Mutating a nanobody against UPF0125 protein COA74_01000

The target is UPF0125 protein COA74_01000 from Pseudomonadota, possibly one domain of it: MIDVEIAYAQPDKQTLLILQVDKDCTAIEAVRLSGIVDEYPEINLQVAKLGIFSKACDNDYKLKAGDRVEIYRPLLADPKEIRKRRAAEMAAAKMAAKAATKKTLS

The starting nanobody, numbered sequentially along its chain, is: QVQLVETGGGLVQAGGSLRLSCATSGFKVEYGTGGWYRQAPGKERELVASIGNFDKTDYADSVKGRFTISRDNAKNTISLEMNSLKPDDTAVYYCNIRSYIRGEPDNWGQGTQVTVSS

Backbone model:
Amino acid sequence: MIDVEIAYAQPDKQTLLILQVDKDCTAIEAVRLSGIVDEYPEINLQVAKLGIFSKACDNDYKLKAGDRVEIYRPLLADPKEIRKRRAAEMAAAKMAAKAATKKTLS
Amino acid sequence: QVQLVETGGGLVQAGGSLRLSCATSGFKVEYGTGGWYRQAPGKERELVASIGNFDKTDYADSVKGRFTISRDNAKNTISLEMNSLKPDDTAVYYCNIRSYIRGEPDNWGQGTQVTVSS
């Protein structure tokens, strides 16, 4: 077992977790084992970039004791994710307008 | 609040089988090392089996080949299949879960009695 850190920085908050993981654990595996994506649903591991001490790393990077895995926020939004988010926002706005109309008629 | 509840204990004849189950609430079993421990009268509590990162398992030598630990993330349970039981396996069996996150408390069940008669 080795100790590693998971770091996730937001504009007004930094989350730092210390994990005990198997010596064969990779960077992406440690992020999943931490449960941090349940706490921060905006983290999408399919597109997220990971780093070790401010240097980008492959998801398959085999961790060493004392490594800090950094989860980078996307600085440039993925066009596919922007389109998906905008579609969800439009659907939510349509459902809210529909609900408001129904309430008024009743 | 994390709660662990063991079931499946009881009286069984030597050579028999039992399946212990640990129902977990308040913590997702995939985020910690799950374990089964046992304590016989007058003895210290000992690790029987553990299941950790990516379902990697470890067993006490005395149960290897006879016991199988598993977990079900969807049901949030940790189980121990016990085969070829011996009188020496008689003990109170405790479920444990230890978060992969350092600084979190260990979580223990109340225990279930397993008695193996000759």

Every structure and every effect on binding described here is a computer prediction, not a measurement.

The first variant is N53Q/K56R, in the binder's CDR2. N53 packs against target V21, D22 and L33 and hydrogen-bonds to the D22 backbone, while K56 forms a salt bridge with D22. The pair is predicted to stabilize the complex. Q53 keeps the old contacts and also reaches the backbone of target Q20, and R56 bridges both D22 and D24. Longer reach probably helps on this acidic loop, although neither mutation can be credited alone. This variant becomes the current lead.

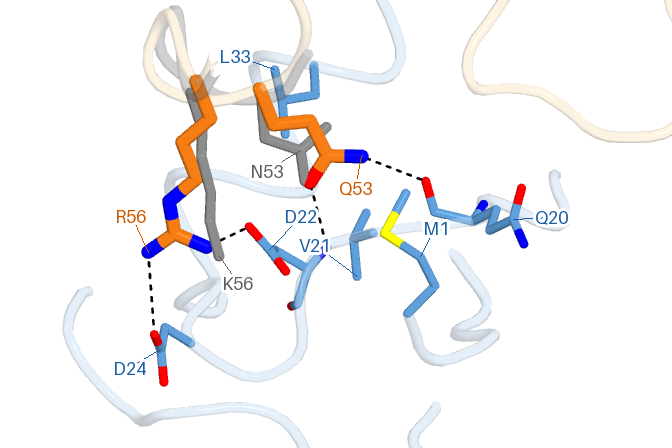
N53Q/K56R near target Q20, D22, D24 and L33, with old side chains gray, new ones orange and target residues blue. Here and below, any dashes link polar atoms that lie close in one sampled model; the text follows the consensus of the predictions, so the two can differ.

Y31V/R102N alters two binder loops. Y31, in CDR1, lies against target L33, G35 and D38 and hydrogen-bonds to D38. R102, in CDR3, forms a salt bridge with target D3, pairs backbone to backbone with I18, and packs against I18 and Q20. The modelled interface deteriorates. The nanobody docks differently, with V31 at target P11 and Q14 and N102 at K49 and R73. Either mutation could be responsible, and neither is kept.

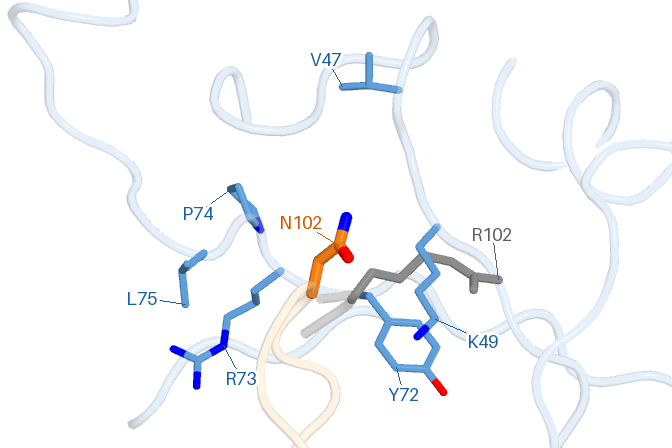
R102N near target K49 and R73, with the earlier binder overlaid on the variant's pose.

R102G strips away the side chain that meets target D3, I18 and Q20. This is predicted to destabilize the complex severely, and no reliable docking emerges. Glycine could still make the backbone hydrogen bond, so the arginine's charge and packing seem to matter, though added loop flexibility may also contribute.

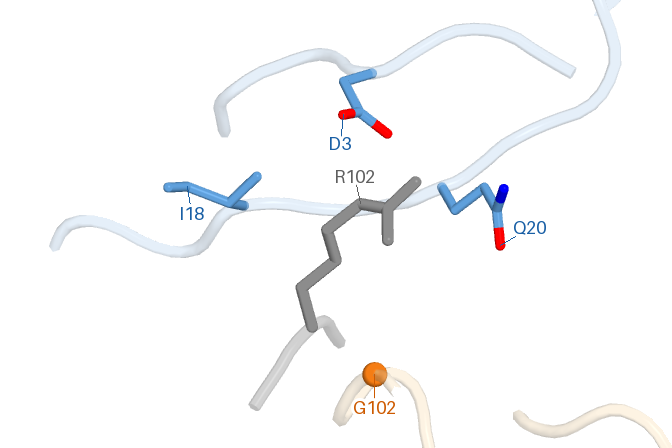
R102G overlaid on the earlier pose, near target D3, I18 and Q20.

Y31Q puts a flexible amide in place of the ring that contacts target L33, G35 and D38. The modelled interface deteriorates. The binder adopts another pose, in which Q31 hydrogen-bonds to target R73 and the P11 backbone. With the whole binder displaced, these bonds say little about what the original site needs.

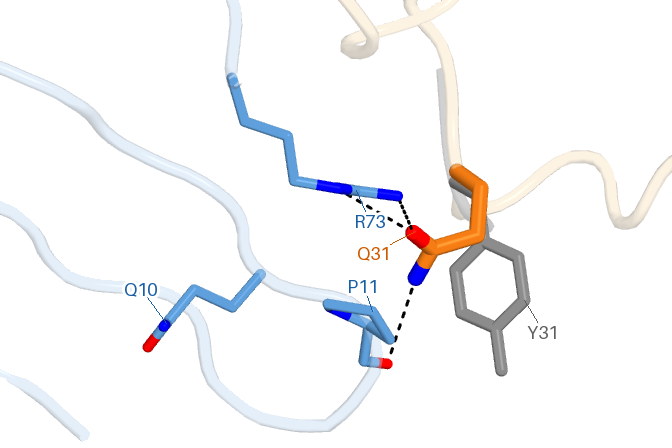
Y31Q near target P11 and R73, with the earlier binder overlaid on the variant's pose.

Y31H tries a smaller ring against the same target residues. Predicted stability is essentially unchanged. H31 packs only against target G35, which suggests that the hydrogen bond to D38 is dispensable and that a flat ring over the glycine can suffice. The current lead keeps Y31.

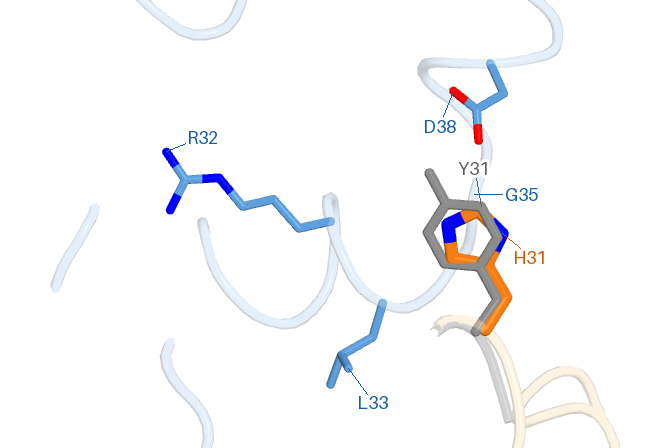
Y31H beside target L33, G35 and D38.

Q53Y replaces the glutamine that packs against target V21, D22 and L33 and bonds to the Q20 and D22 backbones. The mutation is predicted to destabilize the complex. Y53 holds on to D22 and L33 but loses Q20 and V21. A rigid, bulky ring probably fits here less well than a slender chain, and Q53 stays.

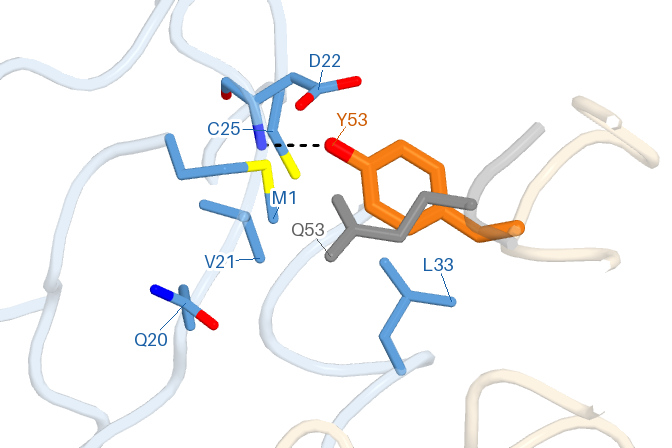
Q53Y beside target Q20, V21, D22 and L33.

Y31N places a short amide where the tyrosine covers target L33, G35 and D38. Here the modelled interface deteriorates. N31 touches only L33, and may be too small and polar to cover this helical surface.

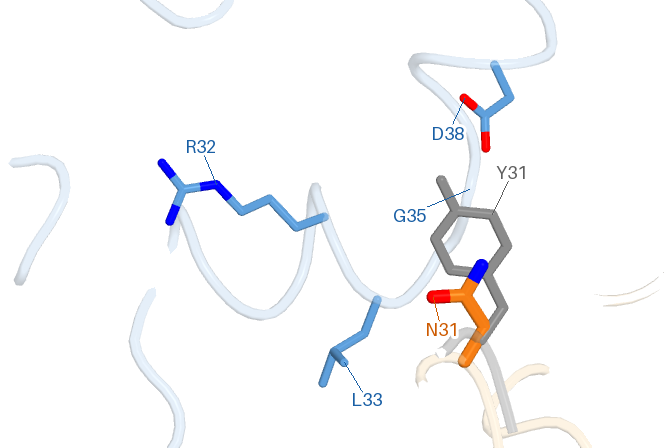
Y31N beside target L33, G35 and D38.

Y31L/Y100W changes that same tyrosine along with the binder's Y100, in CDR3, which packs against target L33 and pairs with the Q20 backbone. The modelled interface holds about steady. L31 rests on G35, W100 preserves the contacts of Y100, and the binder's I101 loses touch with target L17. Both mutations look tolerable together, although a gain from one could hide a loss from the other. Neither is carried forward.

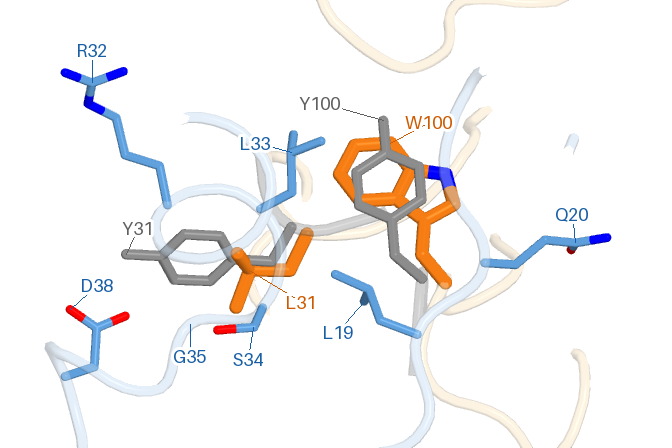
Y31L/Y100W beside target Q20, L33, G35 and D38.

I101W enlarges the CDR3 residue that, in the current lead, packs against target L17. It is predicted to destabilize the complex. The pose shifts, and W101 packs against target L19 and K102 and hydrogen-bonds to the S34 backbone. The broad indole may be hard to accommodate without moving the binder.

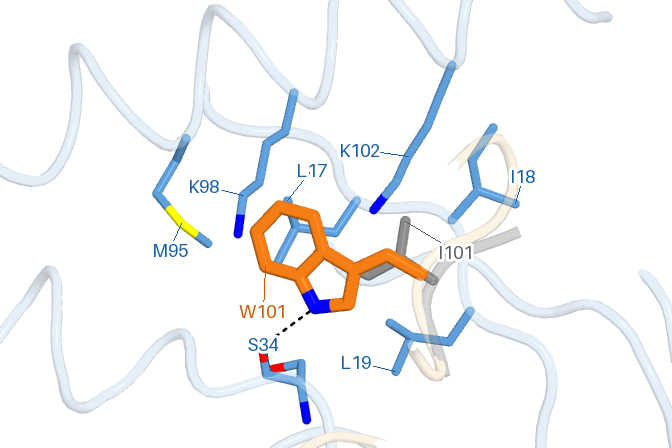
I101W near target L19, S34 and K102, with the earlier binder overlaid on the variant's pose.

R102E reverses the charge of the binder residue that meets target D3, I18 and Q20. The modelled interface deteriorates, and the nanobody again docks differently, with E102 against target P74 and bonded to the R73 backbone. Repulsion from D3 is plausible, but the neutral replacements also lose the original pose, so the common cause is more likely the missing arginine.

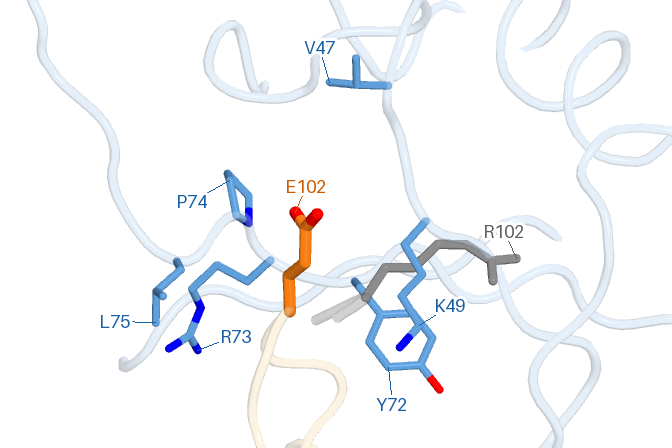
R102E near target R73 and P74, with the earlier binder overlaid on the variant's pose.

I101R swaps the isoleucine on target L17 for a long, positively charged side chain. This is predicted to stabilize the complex. R101 still packs against L17, and adds a hydrogen bond to the S34 backbone and a salt bridge with E39. Its hydrocarbon stem apparently does the isoleucine's job while its tip reaches polar partners. The current lead now carries N53Q/K56R/I101R.

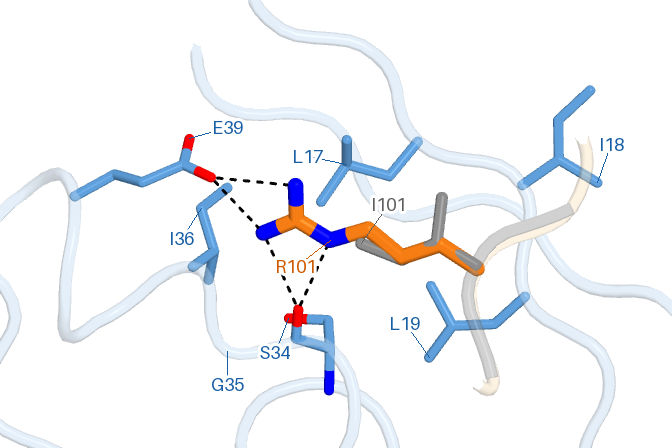
I101R beside target L17, S34 and E39.

K28F, in CDR1, replaces a lysine that packs against target D38 and forms a salt bridge with it. The modelled interface deteriorates sharply. F28 still lies against D38 but cannot pair with its charge, so the salt bridge appears to be an important anchor. K28 is retained.

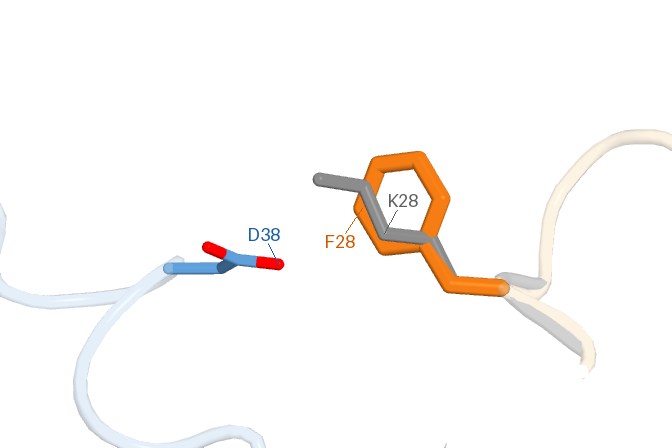
K28F near target D38, with the earlier binder overlaid on the variant's pose.

Y31I brings a branched hydrocarbon to the tyrosine's site on target L33, G35 and D38. The change is predicted to destabilize the complex. I31 packs against L33 and G35 but loses D38. Histidine loses D38 too without a penalty, so shape may be the issue; the contacts alone do not explain the difference.

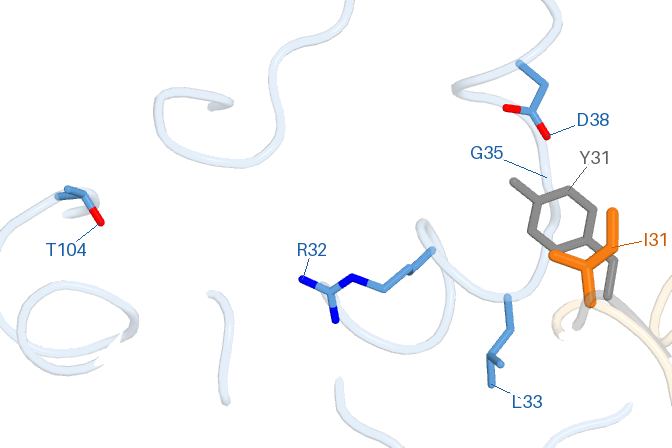
Y31I beside target L33, G35 and D38.

F54R changes a CDR2 phenylalanine that packs against target E29. The modelled interface improves. R54 forms salt bridges with target D24 and E29 and hydrogen-bonds to the D24 backbone. Elsewhere, the binder's R101 gains contact with target L19, and Q53 loses its bond to the Q20 backbone. A positive charge probably suits this acidic patch better than a nonpolar ring does, and F54R joins the current lead.

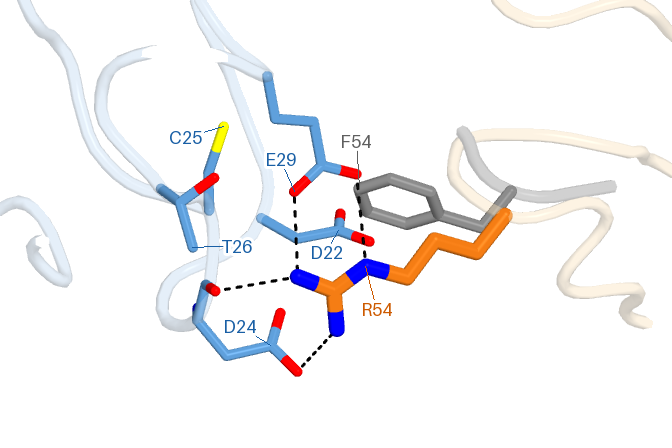
F54R beside target D24 and E29.

R54M exchanges the arginine bridging target D24 and E29 for a long, uncharged chain. The prediction is a less stable complex. M54 only grazes E29, and a new salt bridge between binder E30 and target R32 does not make up the loss. Length without charge seems insufficient.

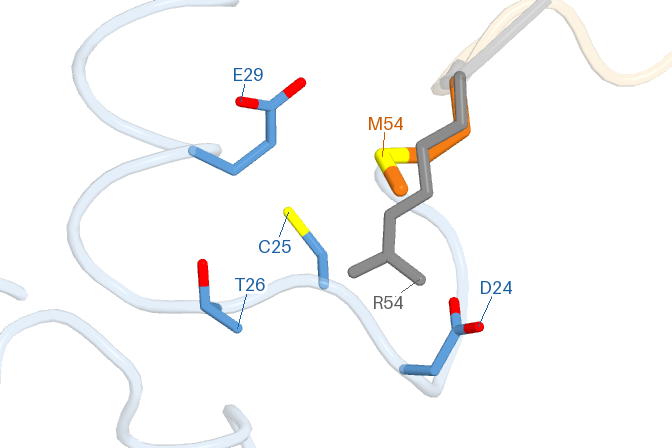
R54M beside target D24 and E29.

R54Y offers target D24 and E29 a ring with a hydroxyl in place of the arginine. The modelled interface deteriorates. Y54 simply packs against E29, as phenylalanine did, which supports the idea that charge is what helps here. R54 stays.

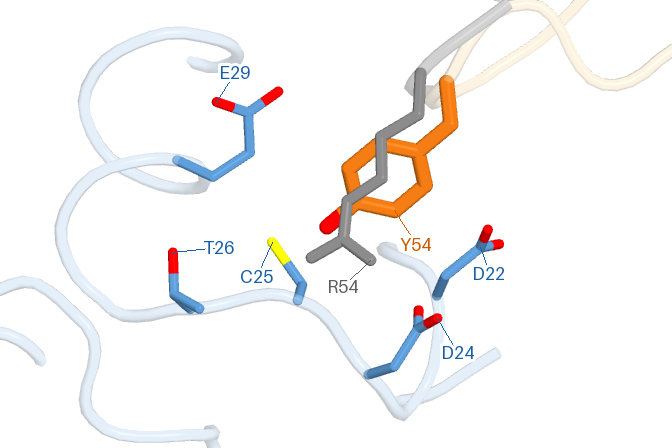
R54Y beside target D24 and E29.

Q53M removes the amide from a binder residue that packs against target V21, D22 and L33 and bonds to the D22 backbone. It is predicted to leave stability about the same. M53 gives up that bond and V21, and packs against D22, C25 and L33. A flexible chain of this size apparently serves whether polar or not, and the current lead keeps Q53.

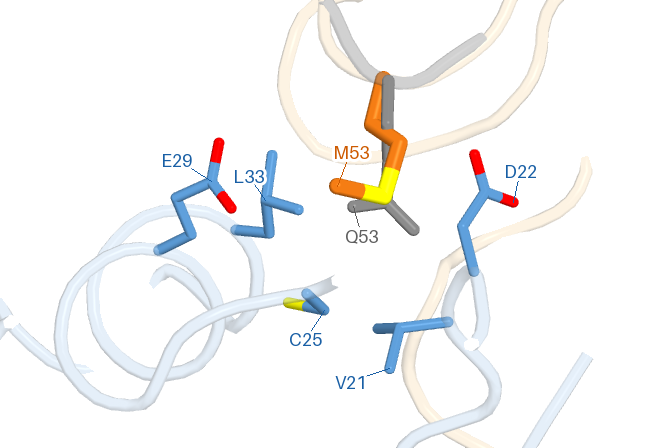
Q53M beside target V21, D22, C25 and L33.

The best design overall carries N53Q/F54R/K56R/I101R. Its interface is modelled with confidence and is predicted to be far more stable than that of the starting nanobody. Its sequence is: QVQLVETGGGLVQAGGSLRLSCATSGFKVEYGTGGWYRQAPGKERELVASIGQRDRTDYADSVKGRFTISRDNAKNTISLEMNSLKPDDTAVYYCNIRSYRRGEPDNWGQGTQVTVSS

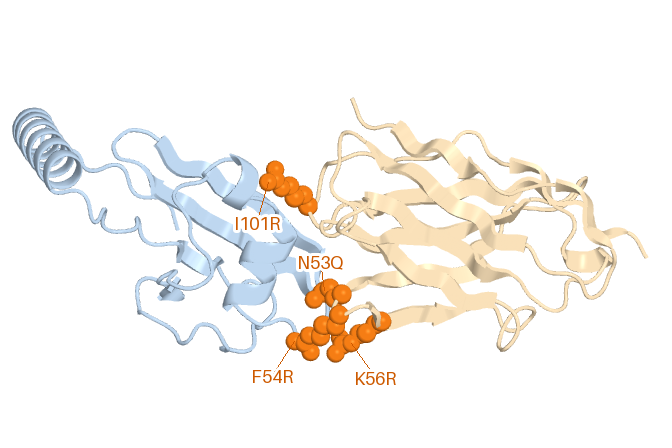
The whole final complex, with the target pale blue, the binder pale orange and the side chains that differ from the start as orange spheres.

The predictions favor a binder that meets this target's acidic residues with long, positively charged side chains. Binder K28 pairs with target D38, R54 with D24 and E29, R56 with D22 and D24, R101 with E39, and R102 with D3. The stems of R101 and R102 also pack against the target strand from L17 to Q20, while the backbones of binder residues 100 and 102 hydrogen-bond to it.

Around target L33 and G35, fit appears to matter more than any one hydrogen bond. The models favor tyrosine or histidine at binder position 31 and a flexible glutamine or methionine at 53. Position 100 holds an aromatic ring against L33, though only tyrosine and tryptophan were examined there.

The predictions argue most strongly against glycine at 102 and phenylalanine at 28. They also disfavor a negative charge at 102, uncharged residues at 54, bulky rings at 53 and 101, and amides or isoleucine at 31.